Scientist: The target is a protease complex subunit PrcB family protein from Burkholderiales, possibly just one domain of it: MTNLRLALGVCASLLLAACQAQQPQSASAPLELETLHRSAQCGTAAASLLGVPDQASLDSVLNAGMLGATRTVTVDFAQRSVFRLSMGQQPTAGASLAITSLSVDSTHRRMTVNAVWKLPEPGSMQATVVTRPCVVFSVLRGDYRSARVIDSQQQQRLLVDLSAMAR

The starting minibinder is: GRMEAYTQEGTKIMTLPESALRLIAPRRYEFVSIDQDKNLSAEERDRWHFLFEEKDGKLYLLDIEED

Modelled complex:
Amino acid sequence: MTNLRLALGVCASLLLAACQAQQPQSASAPLELETLHRSAQCGTAAASLLGVPDQASLDSVLNAGMLGATRTVTVDFAQRSVFRLSMGQQPTAGASLAITSLSVDSTHRRMTVNAVWKLPEPGSMQATVVTRPCVVFSVLRGDYRSARVIDSQQQQRLLVDLSAMAR
Amino acid sequence: GRMEAYTQEGTKIMTLPESALRLIAPRRYEFVSIDQDKNLSAEERDRWHFLFEEKDGKLYLLDIEED
């Protein structure tokens, strides 16, 4: 049973360490991410991280496609904040945008969004359709003053001021 | 058979064999495009769901969803 104990211990230790041992540090703490939607047609023309302030706005974003009446995601906006991350307009399909984790620096009230921000492989054949990739996600409601988006190569893609965001 | 796929503005995107299309609702089809990077496992490969509306034997793009 040594391998099973090691495997279970590693999973439990990593979860507990991530939640308990790493939380006393005031520099950054993980936030629970809920990804609500990913589409190549839901983004803004320029790269941005924007608040989605209410259910009607969320419905509009989620149902912009012609299949639109079928996607319903209800969010309790008293408990959770919703955002749309957009990588900007792309000349072809094949770009990919995903969020891997969120964290907050409570001292500065700054959210860090860790993202996969991928362009198509150079020289690949892609459909010649203009796209605007986006990820719509929720997080525990909080007084976030700013946010930054960091890609998998540790490059900062966005730094945004959230202090003027409507509720 | 094959079907031609277009943007809503009428720009041709691709030609697809009918066998690559999945009917998901009346006049609504899905094509799943998978990243061809052979250095990735199946779980690591990006998957894009092209969603089409069929009109007069042609497909028109509604959305591209990512897994």
């Amino acid at each position: 049973m040594t391998n099973l104990r090691l495997a279970l211990g590693v999973c439990a230790s990593l979860l507990l360490a991530a939640c308990q041992a790493q939380q006393p540090q005031s520099a950054s703490a993980p936030l629970e991410l809920e990804t609500l939607h990913r589409s190549a047609q839901c983004g803004t023309a320029a790269a941005s991280l924007l608040g989605v302030p209410d259910q009607a706005s969320l419905d509009s974003v989620l149902n912009a496609g012609m299949l639109g009446a079928t996607r319903t995601v209800t969010v309790d906006f008293a408990q959770r904040s919703v955002f749309r991350l957009s990588m900007g307009q792309q000349p072809t399909a094949g770009a990919s945008l995903a969020i891997t984790s969120l964290s907050v620096d409570s001292t500065h009230r700054r959210m860090t969004v860790n993202a996969v921000w991928k362009l198509p492989e150079p020289g690949s054949m892609q459909a010649t359709v203009v796209t605007r990739p986006c990820v719509v996600f929720s997080v525990l409601r909080g007084d976030y003053r700013s946010a930054r988006v960091i890609d998998s190569q540790q490059q900062q893609r966005l730094l945004v001021d959230l202090s003027a965001m409507a509720r | 058979g094959r079907m031609e796929a277009y943007t809503q503005e009428g720009t041709k995107i691709m030609t697809l064999p009918e066998s690559a299309l999945r009917l998901i609702a009346p006049r609504r089809y899905e094509f799943v495009s998978i990243d061809q990077d052979k250095n990735l496992s199946a779980e690591e490969r990006d998957r894009w769901h092209f969603l089409f509306e069929e009109k007069d034997g042609k497909l028109y793009l509604l959305d591209i969803e990512e897994d």

The structures and binding effects here may be plausible, but all are computed rather than measured.

The first trial is Leu62Tyr, on the binder's sixth strand. What happens?

Colleague: Leu62 only grazes the target's Gly65, Met66 and Leu67. With tyrosine, predicted affinity decreases, and no reliable bound arrangement emerges. A rigid, bulky ring may be hard to fit beside that target loop. The starting design remains the running best.

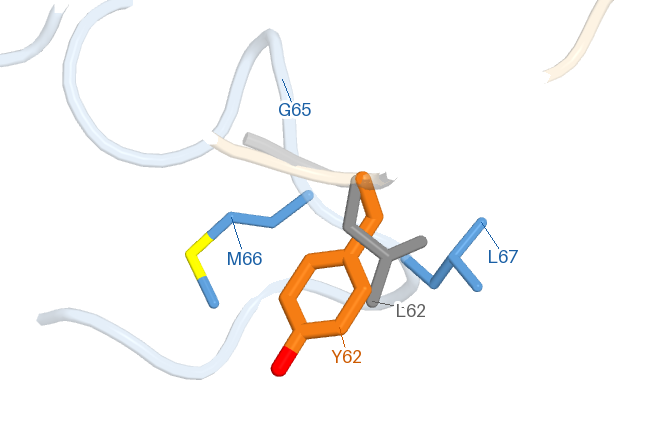
Leu62Tyr beside target Gly65, Met66 and Leu67, with the old side chain gray, the new one orange and target residues blue. In every panel, a dashed line is a polar contact in that particular model; the text counts only contacts that most of the models share.

Scientist: What about Ile64Met, on the same strand?

Colleague: Ile64 hydrogen-bonds through its backbone to the target's Ser39 and Ala40, and packs against Ala40 and Gln41. Predicted affinity decreases sharply, and the binder's placement becomes uncertain. Methionine could make the same backbone bonds, so isoleucine's shape probably matters: it is compact, branched and well suited to a strand.

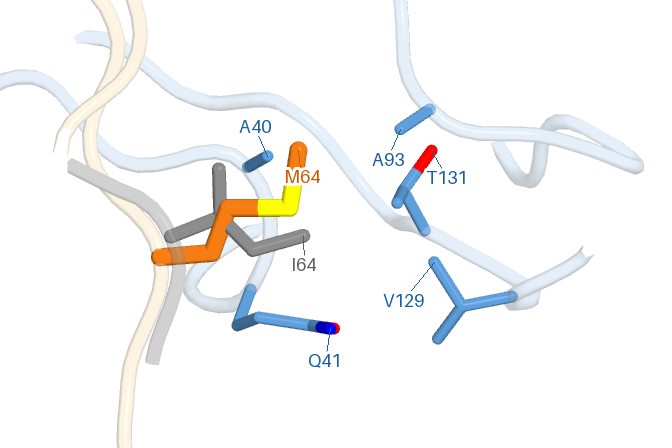
Ile64Met laid onto the earlier pose, with target Ala40, Gln41, Ala93, Val129 and Thr131.

Scientist: And Ile13Phe/Glu53Arg/Ile64Val together?

Colleague: Ile13, on the second strand, rests against the target's Ala127 and Val129. Glu53, on the fifth, has no lasting contact, and Ile64 holds the Ser39 to Gln41 stretch. The result is a large decrease in predicted affinity, with no trustworthy pose. Phenylalanine might crowd its patch, or valine might leave a gap, but the edits cannot be judged separately.

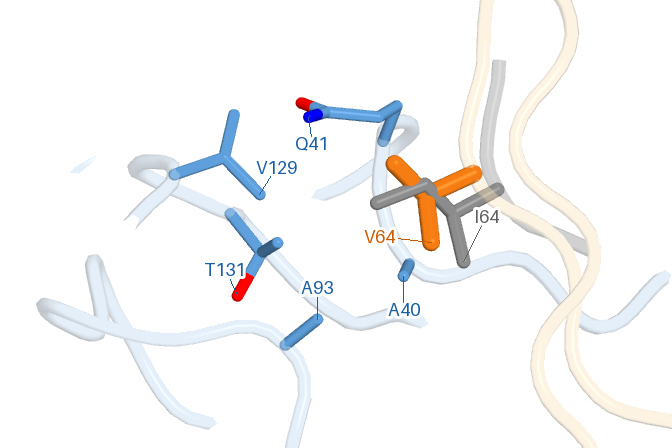
Ile64Val with target Ala40, Gln41, Ala93, Val129 and Thr131.

Scientist: How does Leu23Glu fare?

Colleague: Leu23 sits on the third strand, without steady contact with the target. Predicted affinity is essentially unchanged. Glutamate makes no lasting contact either, so the new charge probably has nothing on the target to act on. We still have the starting design.

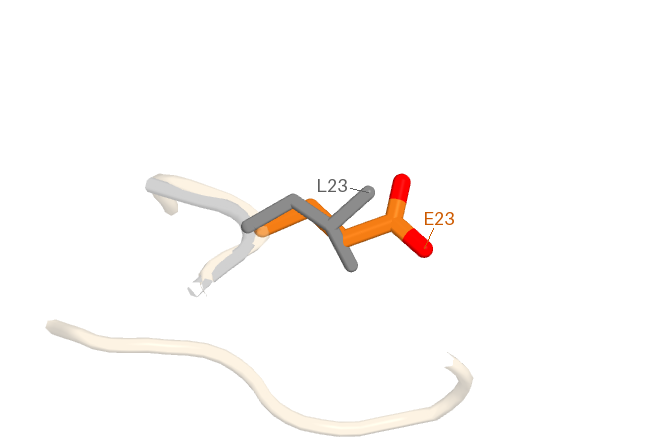
Leu23Glu, with no target residue close enough to draw.

Scientist: What does Trp48Phe do?

Colleague: Trp48, on the fifth strand, lies against the target's Gly94. Predicted affinity increases, making this the running best. Phenylalanine packs on both Gly94 and Ala95, and the binder's Glu66 now reaches target Ser96. Glycine leaves the backbone exposed for a flat ring to lie on, and the smaller ring may settle there more snugly.

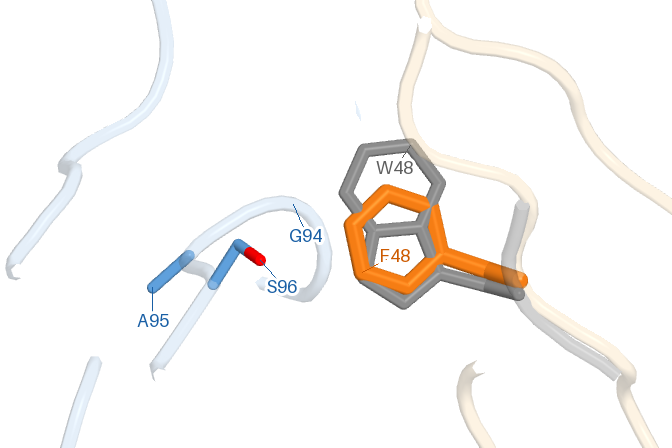
Trp48Phe with target Gly94, Ala95 and Ser96.

Scientist: From there, what comes of Asp37His/Phe50Met/Ile64Pro?

Colleague: Asp37 is in a loop near the target's Glu121, a like charge. Phe50, on the fifth strand, packs on target Ala127, and Ile64 bonds to target Ser39 and Ala40. Predicted affinity decreases steeply, and the complex has no dependable arrangement. Proline lacks the backbone NH used in strand pairing, which makes it a suspect, though the other edits may contribute.

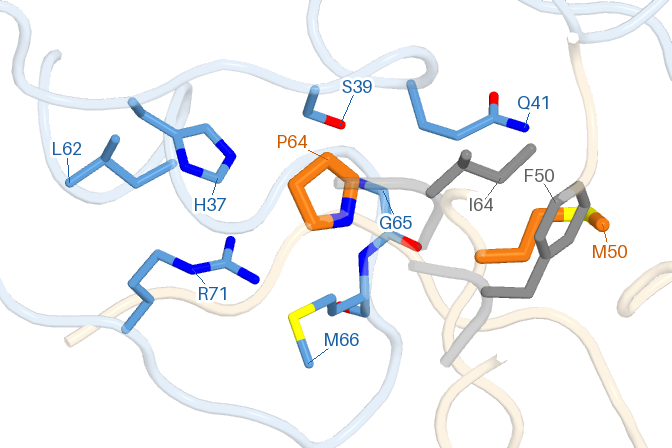
Ile64Pro/Phe50Met laid onto the earlier pose, with target His37, Ser39, Gln41, Leu62, Gly65, Met66 and Arg71.

Scientist: Suppose the edit is Phe50Trp.

Colleague: Phe50's partner on the target is Ala127. This brings an increase in predicted affinity, and Trp50 joins Phe48 in the running best. Tryptophan spans the target's Ala93, Ala127 and Val129, and its broad ring probably covers these small nonpolar side chains more fully. The binder's Asp46 also gains a salt bridge to target Arg38. Meanwhile, the binder's Ile13 leaves Val129, Phe48 leaves Ala95, and Glu66 loses a hydrogen bond to Ser96.

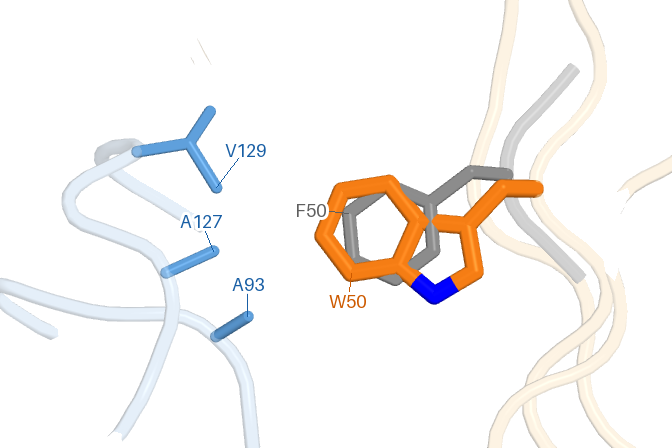
Phe50Trp with target Ala93, Ala127 and Val129.

Scientist: What about Asp37Asn?

Colleague: Asp37 puts a negative charge near the target's Glu121. Predicted affinity stays about level, so the edit is not kept. Neutral asparagine packs against Glu121 and hydrogen-bonds to it, and binder Glu66 regains its bond to Ser96. However, binder Asp46 loses its bridge to Arg38, and Phe48 loses contact with Ser96. These changes may simply offset one another.

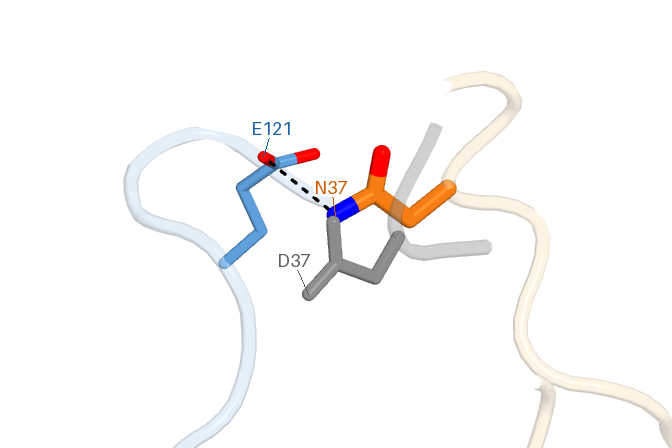
Asp37Asn with target Glu121.

Scientist: And the combination Asp37Asn/Glu66Ile/Asp67Ser?

Colleague: Asp37 is still near target Glu121. Glu66, on the sixth strand, pairs its backbone with target Arg38, forms a salt bridge with it, and packs on it and Ser96. Asp67, at the binder's end, has a backbone hydrogen bond to Arg38. Predicted affinity increases, and all three edits enter the running best.

Ile66 keeps the backbone pairing and packs across the target's Arg38, Ser39, Ala40 and Ser96. Ser67 just brushes Arg38, and Asn37 rests on Glu121. Elsewhere, binder Glu44 gains a backbone bond to Lys118, while Leu62 and Glu65 lose packing on target Leu67 and His37, respectively. Broader nonpolar packing may outweigh the lost salt bridge. Since Asp37Asn made little difference alone, the strand edits are the likelier cause, but neither is isolated.

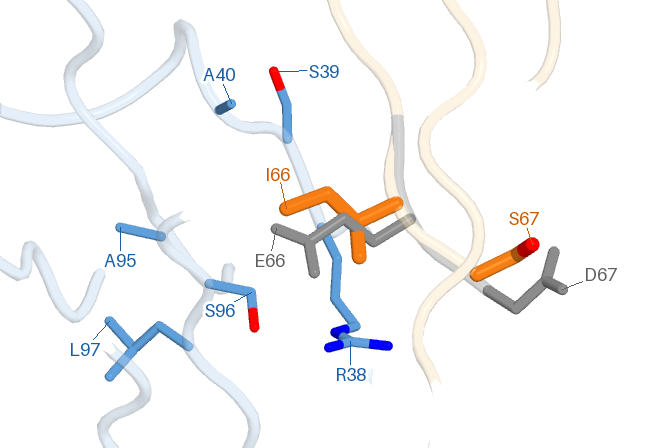
Glu66Ile/Asp67Ser with target Arg38, Ser39, Ala40, Ala95, Ser96 and Leu97.

Scientist: Where does Glu44Arg/Phe48Tyr/Leu61Phe lead?

Colleague: Glu44, in a loop, has that backbone bond to target Lys118. Phe48 lies on target Gly94 and Ser96, and Leu61, on the sixth strand, skims target Gln41 and Val129. Predicted affinity decreases, and the running best stands.

Arg44 has no steady partner. Tyr48 packs on Gly94 and hydrogen-bonds to its backbone but leaves Ser96, while Phe61 packs on Gln41 and Val129. Binder Ile66 also loses Ala40. Positive charge near Lys118 or disturbed packing could be responsible, and the new contacts apparently do not compensate.

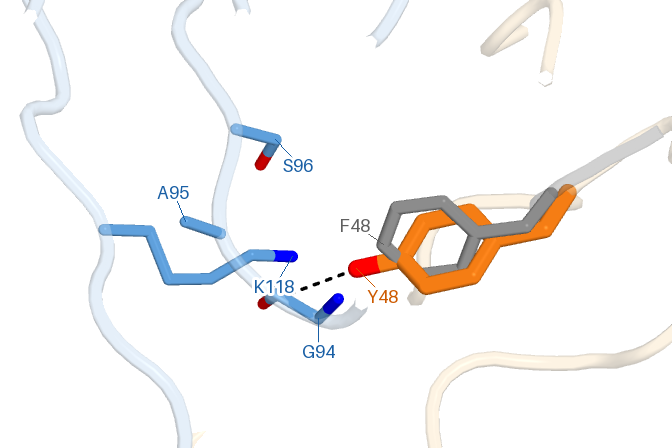
Phe48Tyr with target Gly94, Ala95, Ser96 and Lys118.

Scientist: How about Asn37Met?

Colleague: Asn37 rests against the target's Glu121. Here the decrease in predicted affinity is large, so asparagine stays. Methionine packs on target Ala93 and Gly94 instead, and binder Phe48 loses Ser96. The long nonpolar side chain may intrude on the surface used by Phe48 and Trp50, whereas the shorter aspartate and asparagine both stay near Glu121.

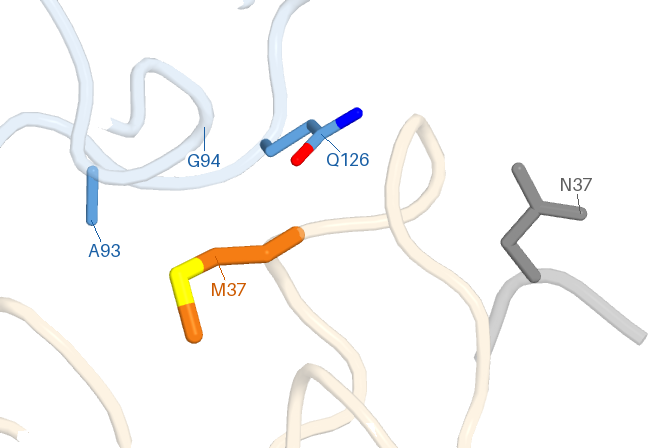
Asn37Met with the old binder laid onto the new pose, showing target Ala93, Gly94 and Gln126.

Scientist: What follows from Leu40Gly/Leu61Trp/Ile64Leu?

Colleague: Loop residue Leu40 lightly touches target Lys118, as Leu61 does target Gln41 and Val129. Ile64 bonds to target Ser39 and Ala40 and packs on Ala40. This set decreases predicted affinity and is dropped. Gly40 has no stable contact, Trp61 packs on Gln41 and Val129, and Leu64 keeps isoleucine's contacts. Those contacts do not explain the loss. A looser loop or poorer strand geometry is possible.

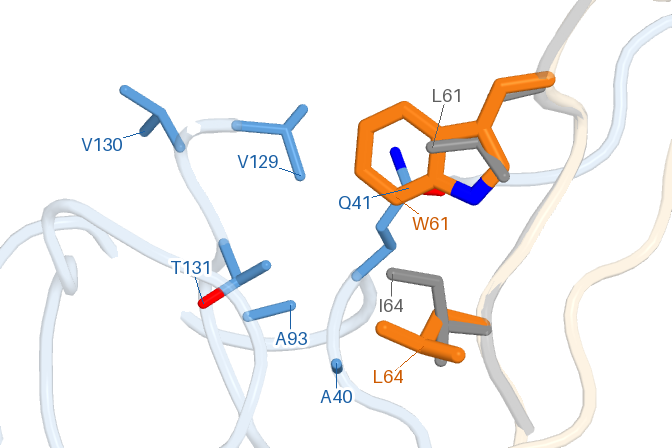
Ile64Leu/Leu61Trp with target Ala40, Gln41, Ala93, Val129, Val130 and Thr131.

Scientist: What does Leu62Ala change?

Colleague: Leu62 sits loosely against the target's Gly65, Met66 and Leu67. Predicted affinity hardly moves, and leucine is retained. Alanine only brushes Met66, while binder Arg28 gains a hydrogen bond to the backbone of Leu67 and binder Asp63 leaves Met66. Together with the tyrosine result, this suggests a position that contributes little packing but has limited room.

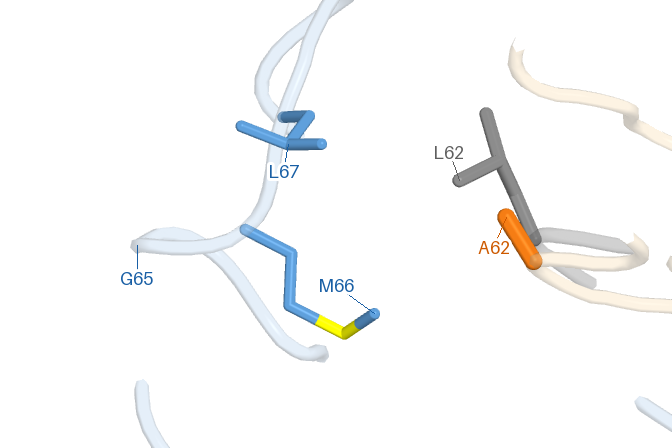
Leu62Ala with target Gly65, Met66 and Leu67.

Scientist: And Phe48Ala/Leu62Ile/Ile64His?

Colleague: Phe48 covers target Gly94 and Ser96, Leu62 skirts the target's Gly65 to Leu67 loop, and Ile64 holds target Ser39 and Ala40. Predicted affinity decreases greatly, so nothing carries forward. The binder adopts a different pose: Ala48 touches target Asp161, His64 packs on Val160 and Asp161 and bonds to the latter's backbone, and Ile62 has no steady contact. Replacing the ring and the isoleucine together probably removes too much support from the original site.

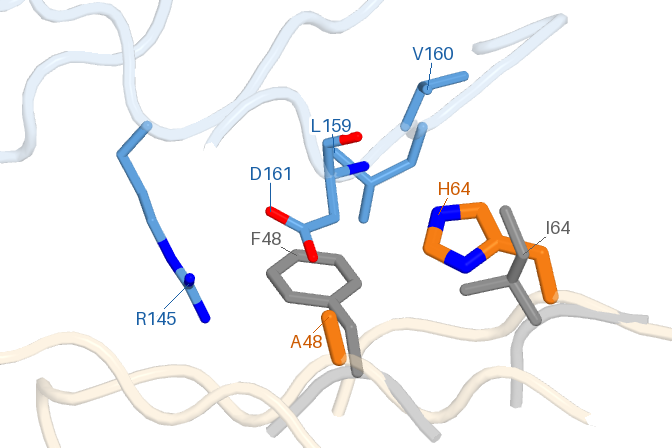
Ile64His/Phe48Ala with the old binder laid onto the new pose, showing target Arg145, Leu159, Val160 and Asp161.

Scientist: What is the effect of Glu44Asp?

Colleague: Glu44 reaches target Lys118 through a backbone hydrogen bond. There is no appreciable change in predicted affinity, and the running best stays. Aspartate keeps that bond, and binder Gln36 gains one to the backbone of target Met125. With the charge preserved and the contact made by the backbone, shortening the side chain likely matters little.

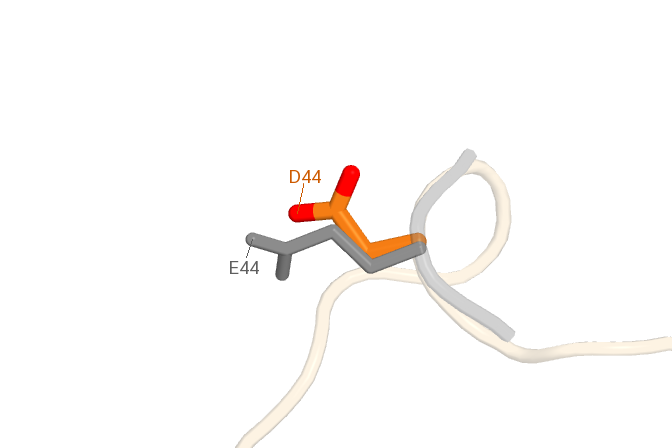
Glu44Asp, with no target residue close enough to draw.

Scientist: What happens with Glu65Arg?

Colleague: Glu65, on the sixth strand, packs against target Arg71 and forms a salt bridge with it. Predicted affinity holds roughly steady, so the edit is not adopted. Arginine hydrogen-bonds to the backbone of target Ala69 instead, and binder Asp63 also loses its bridge to Arg71. Either the new bond compensates or those bridges are worth little.

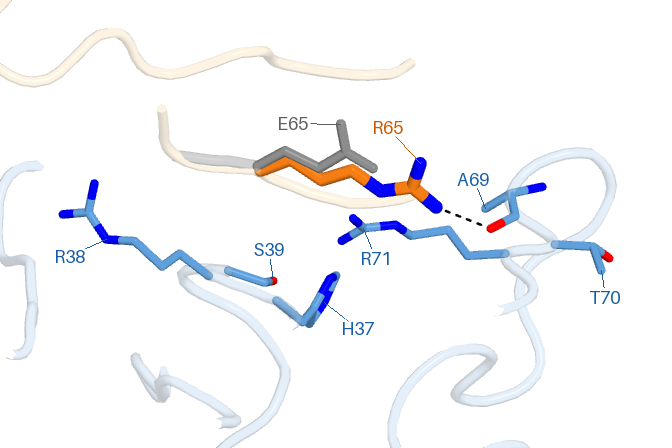
Glu65Arg with target His37, Arg38, Ser39, Ala69, Thr70 and Arg71.

Scientist: And Glu65Leu?

Colleague: This also replaces the glutamate paired with target Arg71. Again predicted affinity is about the same, and Glu65 remains. Leucine merely grazes target His37, Arg38 and Ser39, and Asp63's bridge is lost once more. With no new bond from leucine to compensate, the simpler inference is that the Arg71 bridges add little, perhaps because water competes for the charges.

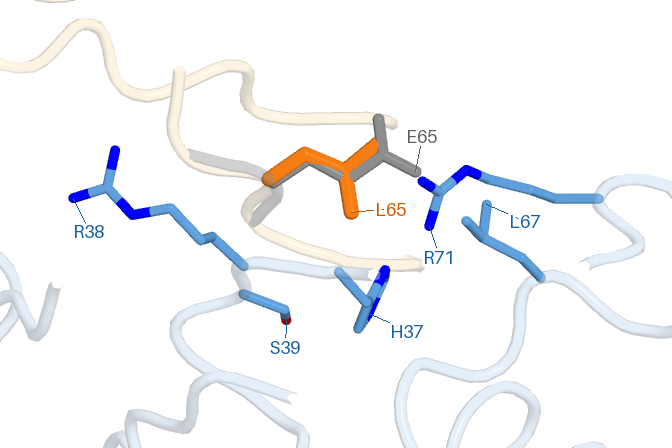
Glu65Leu with target His37, Arg38, Ser39, Leu67 and Arg71.

Scientist: Which design comes out best overall?

Colleague: The one carrying Asp37Asn/Trp48Phe/Phe50Trp/Glu66Ile/Asp67Ser. Its predicted affinity is far higher than the starting design's, and its interface is modelled with confidence. Its sequence is: GRMEAYTQEGTKIMTLPESALRLIAPRRYEFVSIDQNKNLSAEERDRFHWLFEEKDGKLYLLDIEIS

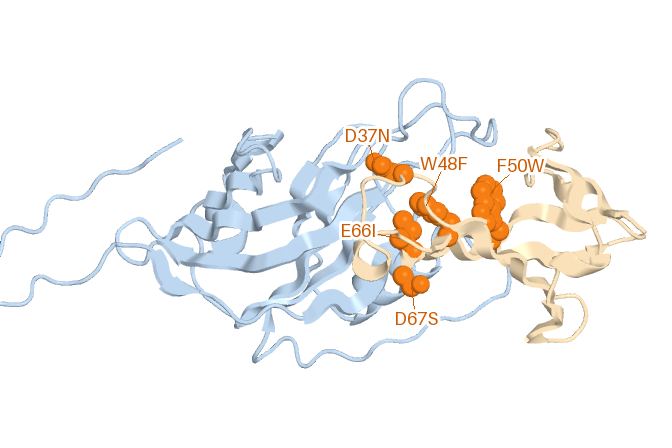
The final complex, with the target pale blue, the binder pale orange and the side chains that differ from the start as orange spheres.

Scientist: So what does this target want from a binder?

Colleague: The predictions favor a strand that pairs its backbone with the target's Arg38 to Ala40, using binder positions 64 and 66. Isoleucine suits 64, where every design with a replacement fares worse, though only methionine is tested alone. Isoleucine also appears to suit 66, with the evidence coming from a combined edit.

They also favor aromatic side chains sized to their patches: phenylalanine at binder 48 over target Gly94 and Ser96, and tryptophan at 50 over target Ala93, Ala127 and Val129. A short polar residue fits at 37, near target Glu121. The binder's Asp35 and Asp46 form salt bridges with target Lys118, and Asp46 with Arg38 too, though their value is untested.

Binder positions 23 and 65 look tolerant, as do aspartate at 44 and alanine at 62. The predictions argue against methionine at 37 or 64, tyrosine at 62, and sets of edits that disturb the strand pairing and aromatic packing together.